Substitutions in a minibinder against a Bacillota 8-oxo-dGTP diphosphatase

The surface covered by this binder ran from a patch of beta strands, across a short loop, and along the C-terminal helix of the target, an 8-oxo-dGTP diphosphatase from Bacillota. The binder was a 66-residue miniprotein that met it mainly through helices 1 and 3. All structures and binding outcomes here were computed predictions, with nothing measured.

Target: MLKYTLCFIKCGEKILLLNRERPGWMGSWNGVGGLIEEKEKPIESAIREIWEETAISVDELDFKGVVTWKNEKGLIEGMYVFIVEVAETYIFNSPIKTEEGILDWKEMNWIFNSKNTGIVSNIPKFLSHMLESNELYEYNCIYEGCILKDISINRIRDDFINKVKEIKNKCG

Starting binder: GIRMTKFERSVLEELVGEEELEELMEEHREELIANGEVDEDDEDNMLTDDQMNRFLDKIEEYLENQ

Backbone model:
């Protein structure tokens, strides 16, 4: 199982991003999310993290694919990516400081600007493909050190996830 | 060998275990070769949707017999 969730809270042409005030995580804008807790399903983790980090309460999310990479030990790690569209009533004046860091509603034009160095480097690359597609993909990010060198995009079979669920329910 | 995405592999490893998955993948590869679906000498055989579905049937049967 992949260890993390990443959530994009979208309202029209804006996405709510978080710049976390944690060593090793500071300095780049990212989606909300985090580590999946023991016995927690990815969607449950995503809903919990959205509430904890933003105080936004959602009960449904769209699973949009996965992002994977090799960690320092050469093992596969990754995150389940979710998107939720929210009503204009969730727009608040930002930036705003929270316990986790700074929340800000960022424009799509800012996110996808090729000169943007303030956002986590893989986000503009996988998110543009993800938003334009009706299918699910694995976005395998290939790094040299901290520098993103390539993304391998591989389709996730629609029936694979459902069939694995059926096997787990039947044999569980 | 036969190939799948890293995500798919990680899901199946959790389901049956790494060693068991390798054994099941090799068995499936041998069946695909025997059926003429995969060339014995080809090292890069991404499973088709149908080949993956049949592989999942094999995994289900394995788990039912545990």
């Amino acid at each position: 199982m992949l260890k993390y969730t990443l959530c994009f809270i979208k309202c029209g042409e804006k996405i709510l991003l978080l710049n976390r005030e944690r060593p090793g995580w500071m300095g780049s804008w990212n989606g909300v999310g985090g580590l999946i807790e023991e016995k927690e399903k990815p969607i449950e983790s995503a809903i919990r993290e959205i509430w904890e980090e933003t105080a936004i309460s959602v009960d449904e999310l769209d699973f949009k694919g996965v992002v994977t990479w090799k960690n320092e030990k050469g093992l596969i790690e990754g995150m389940y990516v979710f998107i939720v569209e929210v009503a204009e009533t969730y727009i608040f004046n930002s930036p705003i400081k929270t316990e986790e860091g700074i929340l800000d509603w960022k424009e799509m034009n800012w996110i996808f600007n090729s000169k943007n160095t303030g956002i986590v480097s893989n986000i503009p690359k996988f998110l543009s493909h993800m938003l334009e597609s009706n299918e699910l993909y694995e976005y395998n990010c290939i790094y040299e050190g901290c520098i993103l060198k390539d993304i391998s995009i591989n389709r996730i079979r629609d029936d694979f996830i459902n069939k694995v669920k059926e096997i787990k329910n039947k044999c569980g | 060998g036969i190939r799948m995405t890293k995500f798919e592999r990680s899901v199946l490893e959790e389901l049956v275990g790494e060693e068991e998955l390798e054994e099941l993948m090799e068995e499936h590869r041998e069946e695909l070769i025997a059926n003429g679906e995969v060339d014995e000498d080809d090292e890069d055989n991404m499973l088709t949707d149908d080949q993956m579905n049949r592989f999942l049937d094999k995994i289900e049967e394995y788990l039912e017999n545990q």

Each round made substitutions in the parent, meaning the best binder so far, and was compared with it. Substitutions came in pairs, so an outcome belonged to both together.

The first round paired E8->M in helix 1 with E60->H in helix 3, and the predicted effect on binding was unfavorable. M8 still lay against target F160 and H60 against target I167, but their respective salt bridges to target R157 and K170 were gone. Removing acids opposite such a basic surface plausibly cost something.

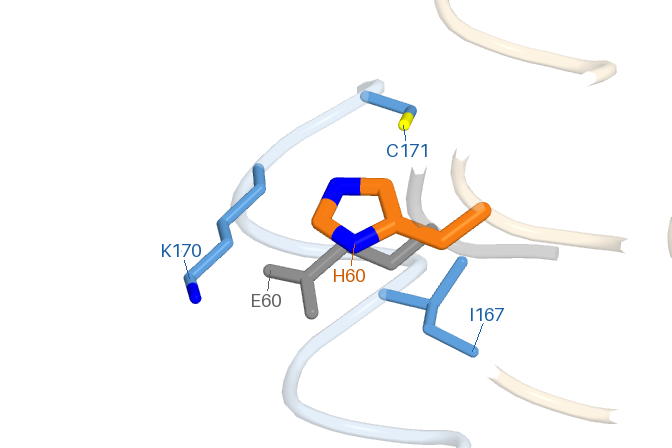
E60->H near target I167, K170 and C171, with the old side chain gray, the new one orange and target residues blue. Each close-up shows one of several predicted models, with close polar atoms joined by dashes; some don't hold up in repeat predictions, and the text doesn't count them.

Introducing F7->Q and L56->E was predicted to lower binding sharply, and no reliable pose emerged. F7 had nestled among target L2, V66, Y80 and I156, while L56 in helix 3 had rested on target F160 and K163. Putting polar groups at both largely greasy sites probably undermined the interface.

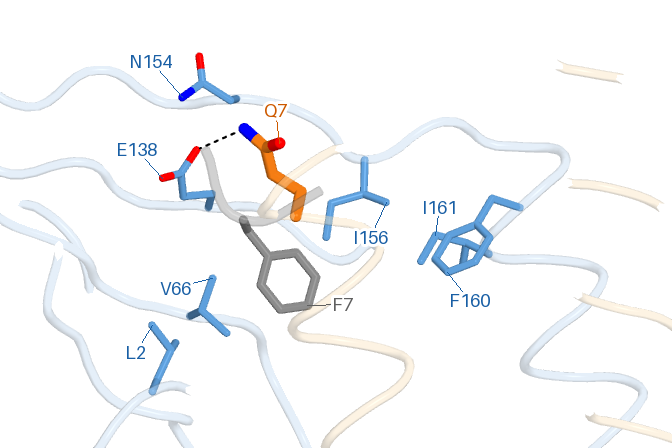
F7->Q with target L2, V66, E138, I156 and F160.

Next modeled were K6->R and the loop substitution T48->E, which appeared to impair binding. R6 kept the backbone hydrogen bond to target E138 and the contact with target I76, but brought its charge close to target K70, a possible source of repulsion. Position 48 only grazed target R157 either way.

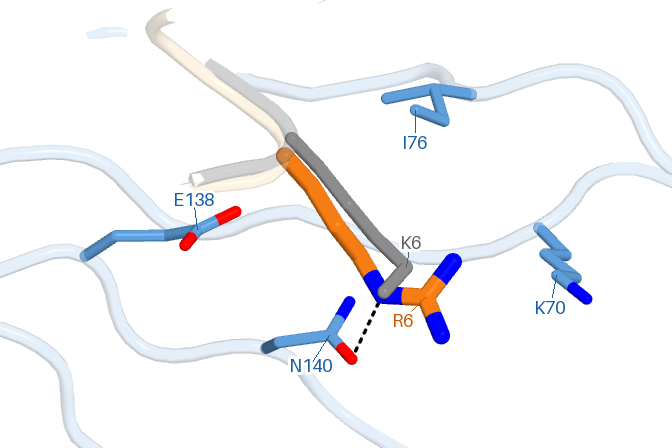
K6->R among target K70, I76, E138 and N140.

The T5->H and E60->D changes hurt predicted binding badly. H5, in the loop before helix 1, still touched target N154, and D60 kept the salt bridge to target K170. However, binder residues 6 and 7 lost their backbone hydrogen bonds to target E138, suggesting that the start of helix 1 had been unseated.

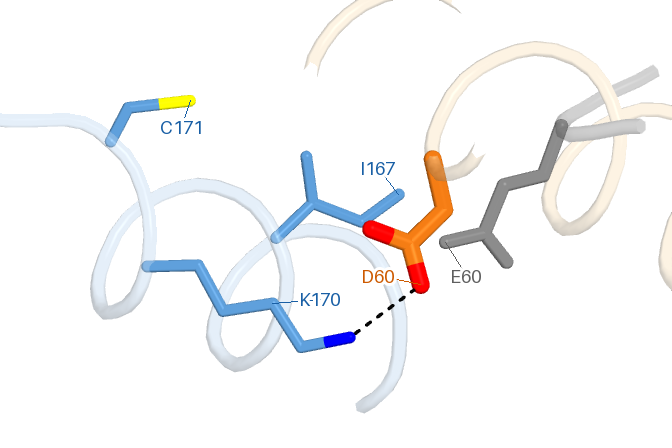
E60->D beside target I167, K170 and C171.

With L47->I and E60->Q, what we saw was steady predicted binding, and the parent stayed. Loop residue 47 bonded to target R157 through its backbone, which isoleucine did equally well. Q60 stayed on target I167 without the K170 salt bridge, so that bridge looked dispensable.

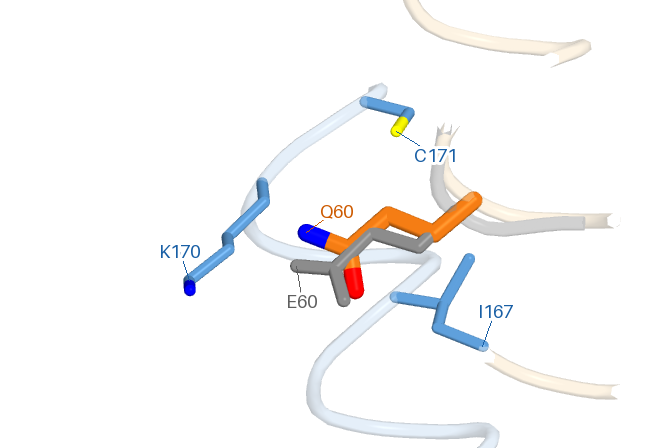
E60->Q facing target I167, K170 and C171.

Introducing D57->N and E64->A into helix 3 left predicted affinity about the same. N57 replaced a salt bridge to target K163 with a hydrogen bond, while A64 gave up the bridge to target K170 and only brushed C171. These pairings may have been worth little because water competes well for exposed charges.

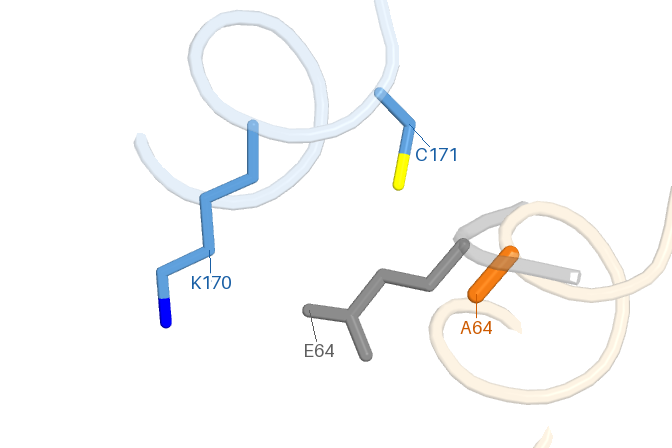
E64->A near target K170 and C171.

For N53->E with E60->L, the predicted effect was neutral. Position 53 in helix 3 traded a hydrogen bond to target D159 for a salt bridge to target K163. L60 lay against target I167 and K170, and both binder bridges to K170 disappeared. Gains and losses may have offset each other.

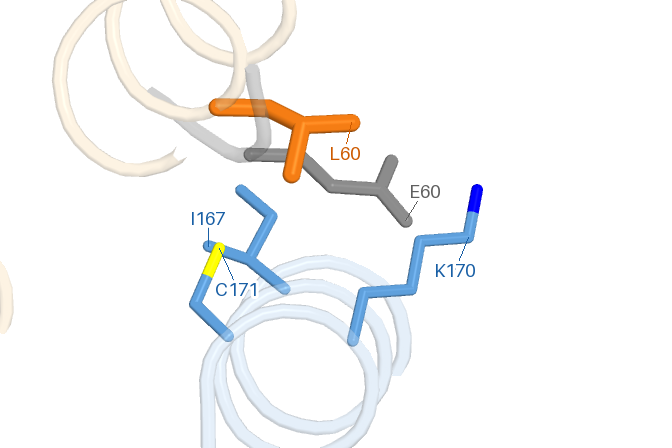
E60->L alongside target I167, K170 and C171.

Introducing K6->A and T48->A was expected to leave binding intact. A6 still touched target I76 and kept its backbone bond to target E138, and position 48 remained marginal. The lysine's charge was apparently unnecessary.

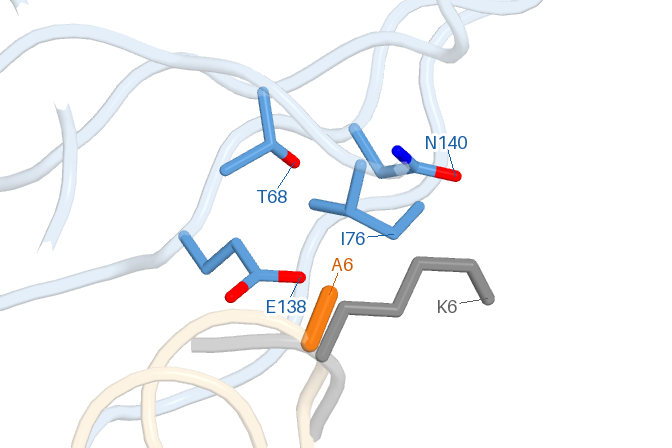
K6->A with target T68, I76, E138 and N140.

Modeled next were K6->L and E13->Q, both in helix 1, and they appeared to enhance binding. L6 spread over target T68, I76 and N140 while preserving the backbone bond to E138. Q13 only skimmed target I76, where E13 had made no lasting contact. Leucine plausibly covered the strands without placing a positive charge near target K70, although it was not tested alone. This design became the parent.

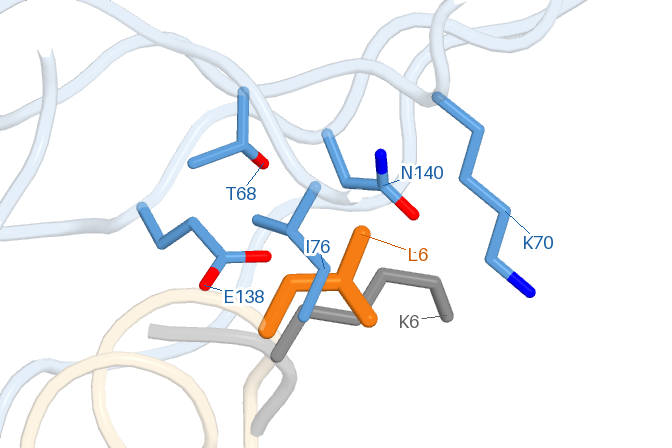
K6->L among target T68, K70, I76, E138 and N140.

The E8->S and L47->W changes were heavily damaging to predicted binding, leaving no dependable pose. E8 had paired with target R157 and leaned on F160, and serine was probably too short for either role. A bulky tryptophan might also have disturbed the binder loop whose backbone held that same arginine.

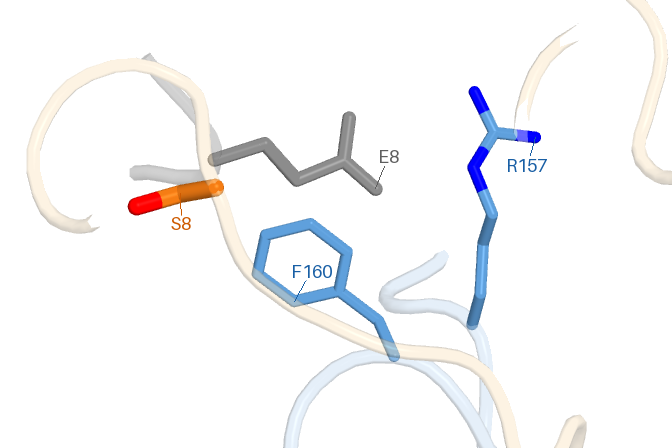
E8->S laid onto the parent's pose, with target R157 and F160.

When D57->Y and E64->R were introduced, predicted binding held steady, and the parent was kept. Y57 found no stable partner and R64 only grazed target C171, so the salt bridges to target K163 and K170 both went. Binder N53 picked up a hydrogen bond to K163, perhaps compensating.

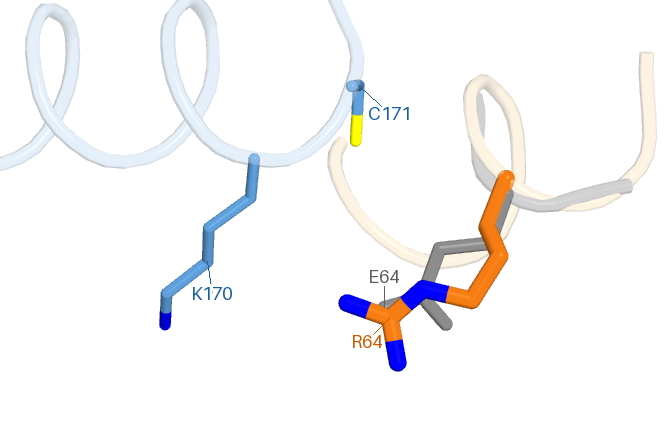
E64->R near target K170 and C171.

Introducing E8->R and S10->I into helix 1 greatly lowered predicted affinity, and the complex could not be placed with confidence. Arginine put a positive charge where an acid had faced target R157, so repulsion was a reasonable suspect. Isoleucine also added bulk where the small S10 had touched target I76.

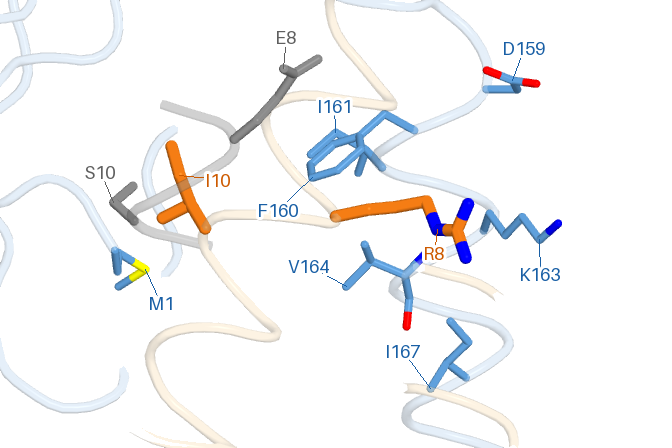
S10->I and E8->R laid onto the parent's pose, with target M1, D159, F160, K163 and V164.

For F7->D with E14->I, the predicted effect was strongly unfavorable. D7 lost most of the ring's hydrophobic contacts and sat near the like charge of target E138. The pose shifted, and binder L6 lost its backbone bond to E138. I14 gave up a hydrogen bond to the backbone of target M1 and met target F63, F82 and K168 instead. As with glutamine, a polar residue at 7 seemed a poor fit.

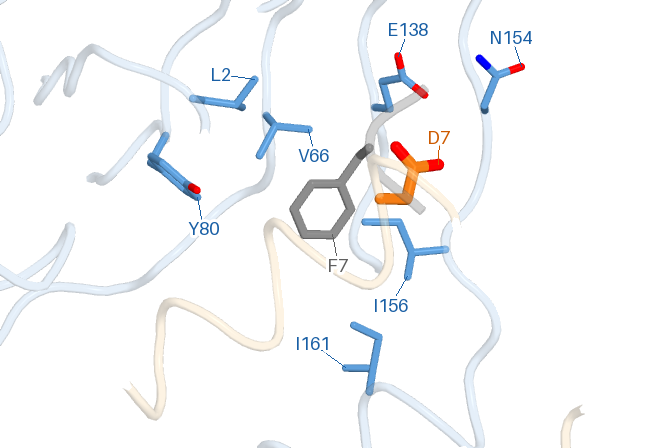
F7->D among target L2, V66, Y80, E138 and I156.

Introducing M52->F and E60->Q in helix 3 was predicted to lower binding. F52 touched target R157 and F160 just as methionine had, while the salt bridges from binder 60 to target K170 and binder D57 to target K163 were lost. Since E60->Q had been tolerated in another pairing, suspicion fell on the rigid ring at 52, though this remained an inference.

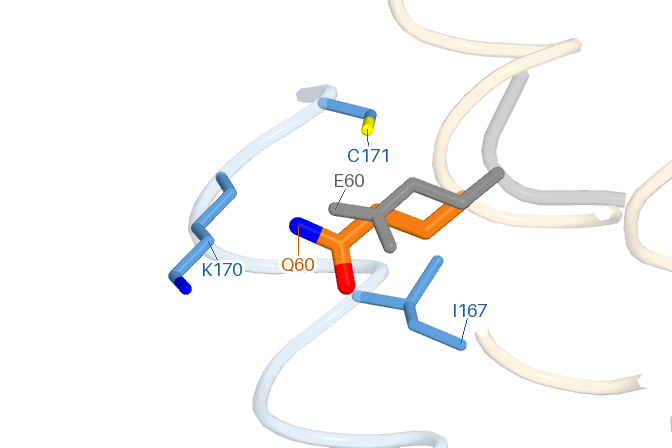
E60->Q next to target I167, K170 and C171.

The model then took R9->Q and E14->D in helix 1, which appeared to enhance binding. Q9 touched target I76 as arginine had. D14 lost the hydrogen bond to target M1 and only lightly met M1 and K168, while binder F7 and E8 added packing against target E138 and R157, respectively. The contacts did not clearly explain the gain, though shedding a positive charge may have suited this basic surface. Both substitutions were carried forward.

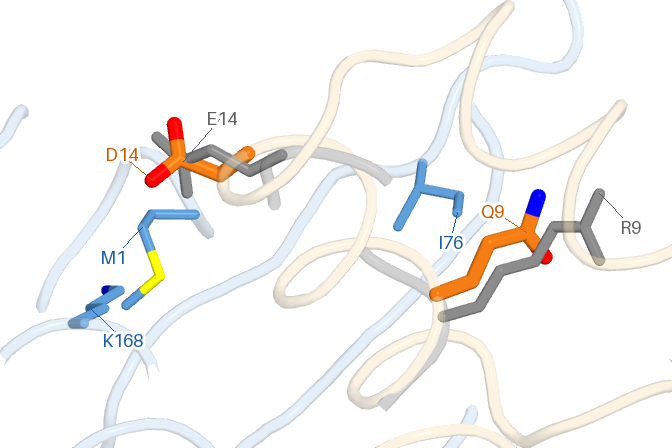
E14->D and R9->Q with target M1, I76 and K168.

The F7->W and L56->F changes were neutral for predicted binding, so neither was kept. W7 reached more of the hydrophobic patch and hydrogen bonded to target Y80, and F56 extended to target I167. Meanwhile binder T5 lost its hold on target N154 and its hydrogen bond to E138. Larger rings evidently fitted, but brought no net benefit.

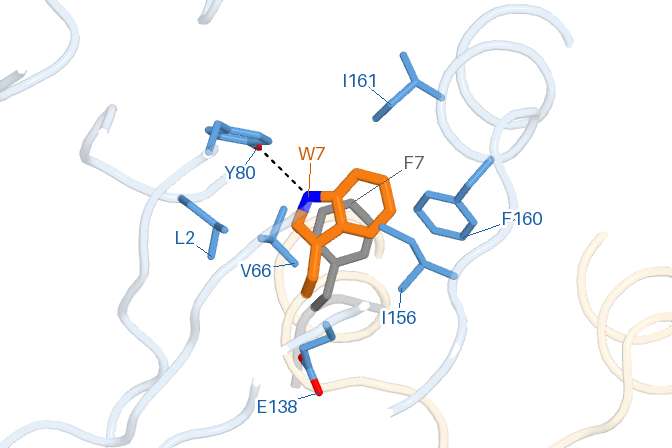
F7->W among target L2, V66, Y80, I156, F160 and I161.

With V11->A and D50->E, what we saw was tighter predicted binding, and this design became the parent. A11 in helix 1 kept contact with target F160 but lost V164, and position 50 in helix 3 had no lasting target contact before or after. Binder L15 now reached target I167, and binder D49 and N53 gained contacts with target R157. The smaller side chain may have let the helices settle differently, though helix-friendly alanine and glutamate could also have steadied the binder itself.

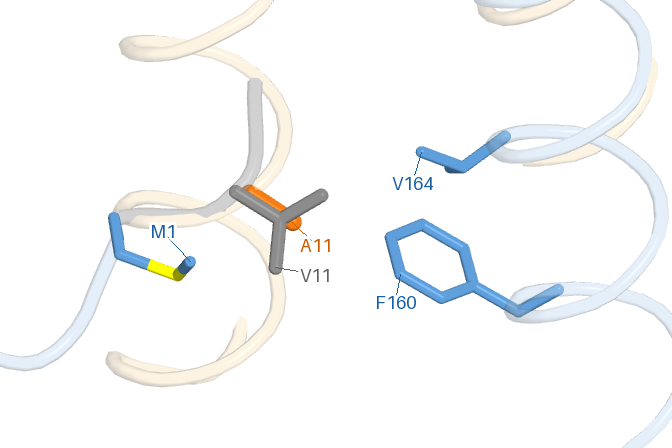
V11->A near target M1, F160 and V164.

That design was the best overall, with a confidently modeled interface and far better predicted binding than the start. It carried K6->L, R9->Q, V11->A, E13->Q, E14->D and D50->E.

Final binder: GIRMTLFEQSALQDLVGEEELEELMEEHREELIANGEVDEDDEDNMLTDEQMNRFLDKIEEYLENQ

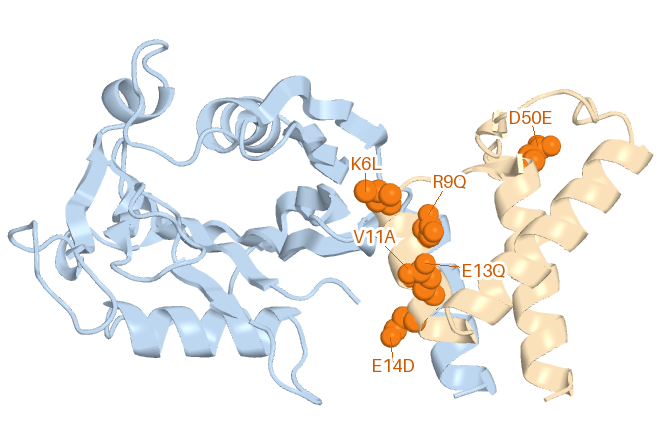
The final complex, with the target pale blue, the binder pale orange and side chains differing from the start shown as orange spheres.

On the target's strands, the predictions favored an aromatic residue at binder position 7, against V66 and I156, and leucine at 6, over T68 and I76, with both backbones hydrogen bonded to target E138. Along the target helix, they favored surrounding F160 with binder E8, a small A11, and nonpolar L12, M52 and L56, while binder L15 covered target I167 and K168. Glutamate was the safest choice at 8, since every pair replacing it fared worse, even though its salt bridge was absent from the final model.

Around that core, the favored design offered D49 and N53 to target R157, D14 to target K168, and neutral glutamines at 9 and 13. The acids at binder 57, 60 and 64 paired with target lysines but were often replaceable. With the caution that no substitution was tested alone, the predictions argued against polar residues at 7, an acid at 56, arginine at 6 or 8, and added bulk at 5, 10, 47 or 52.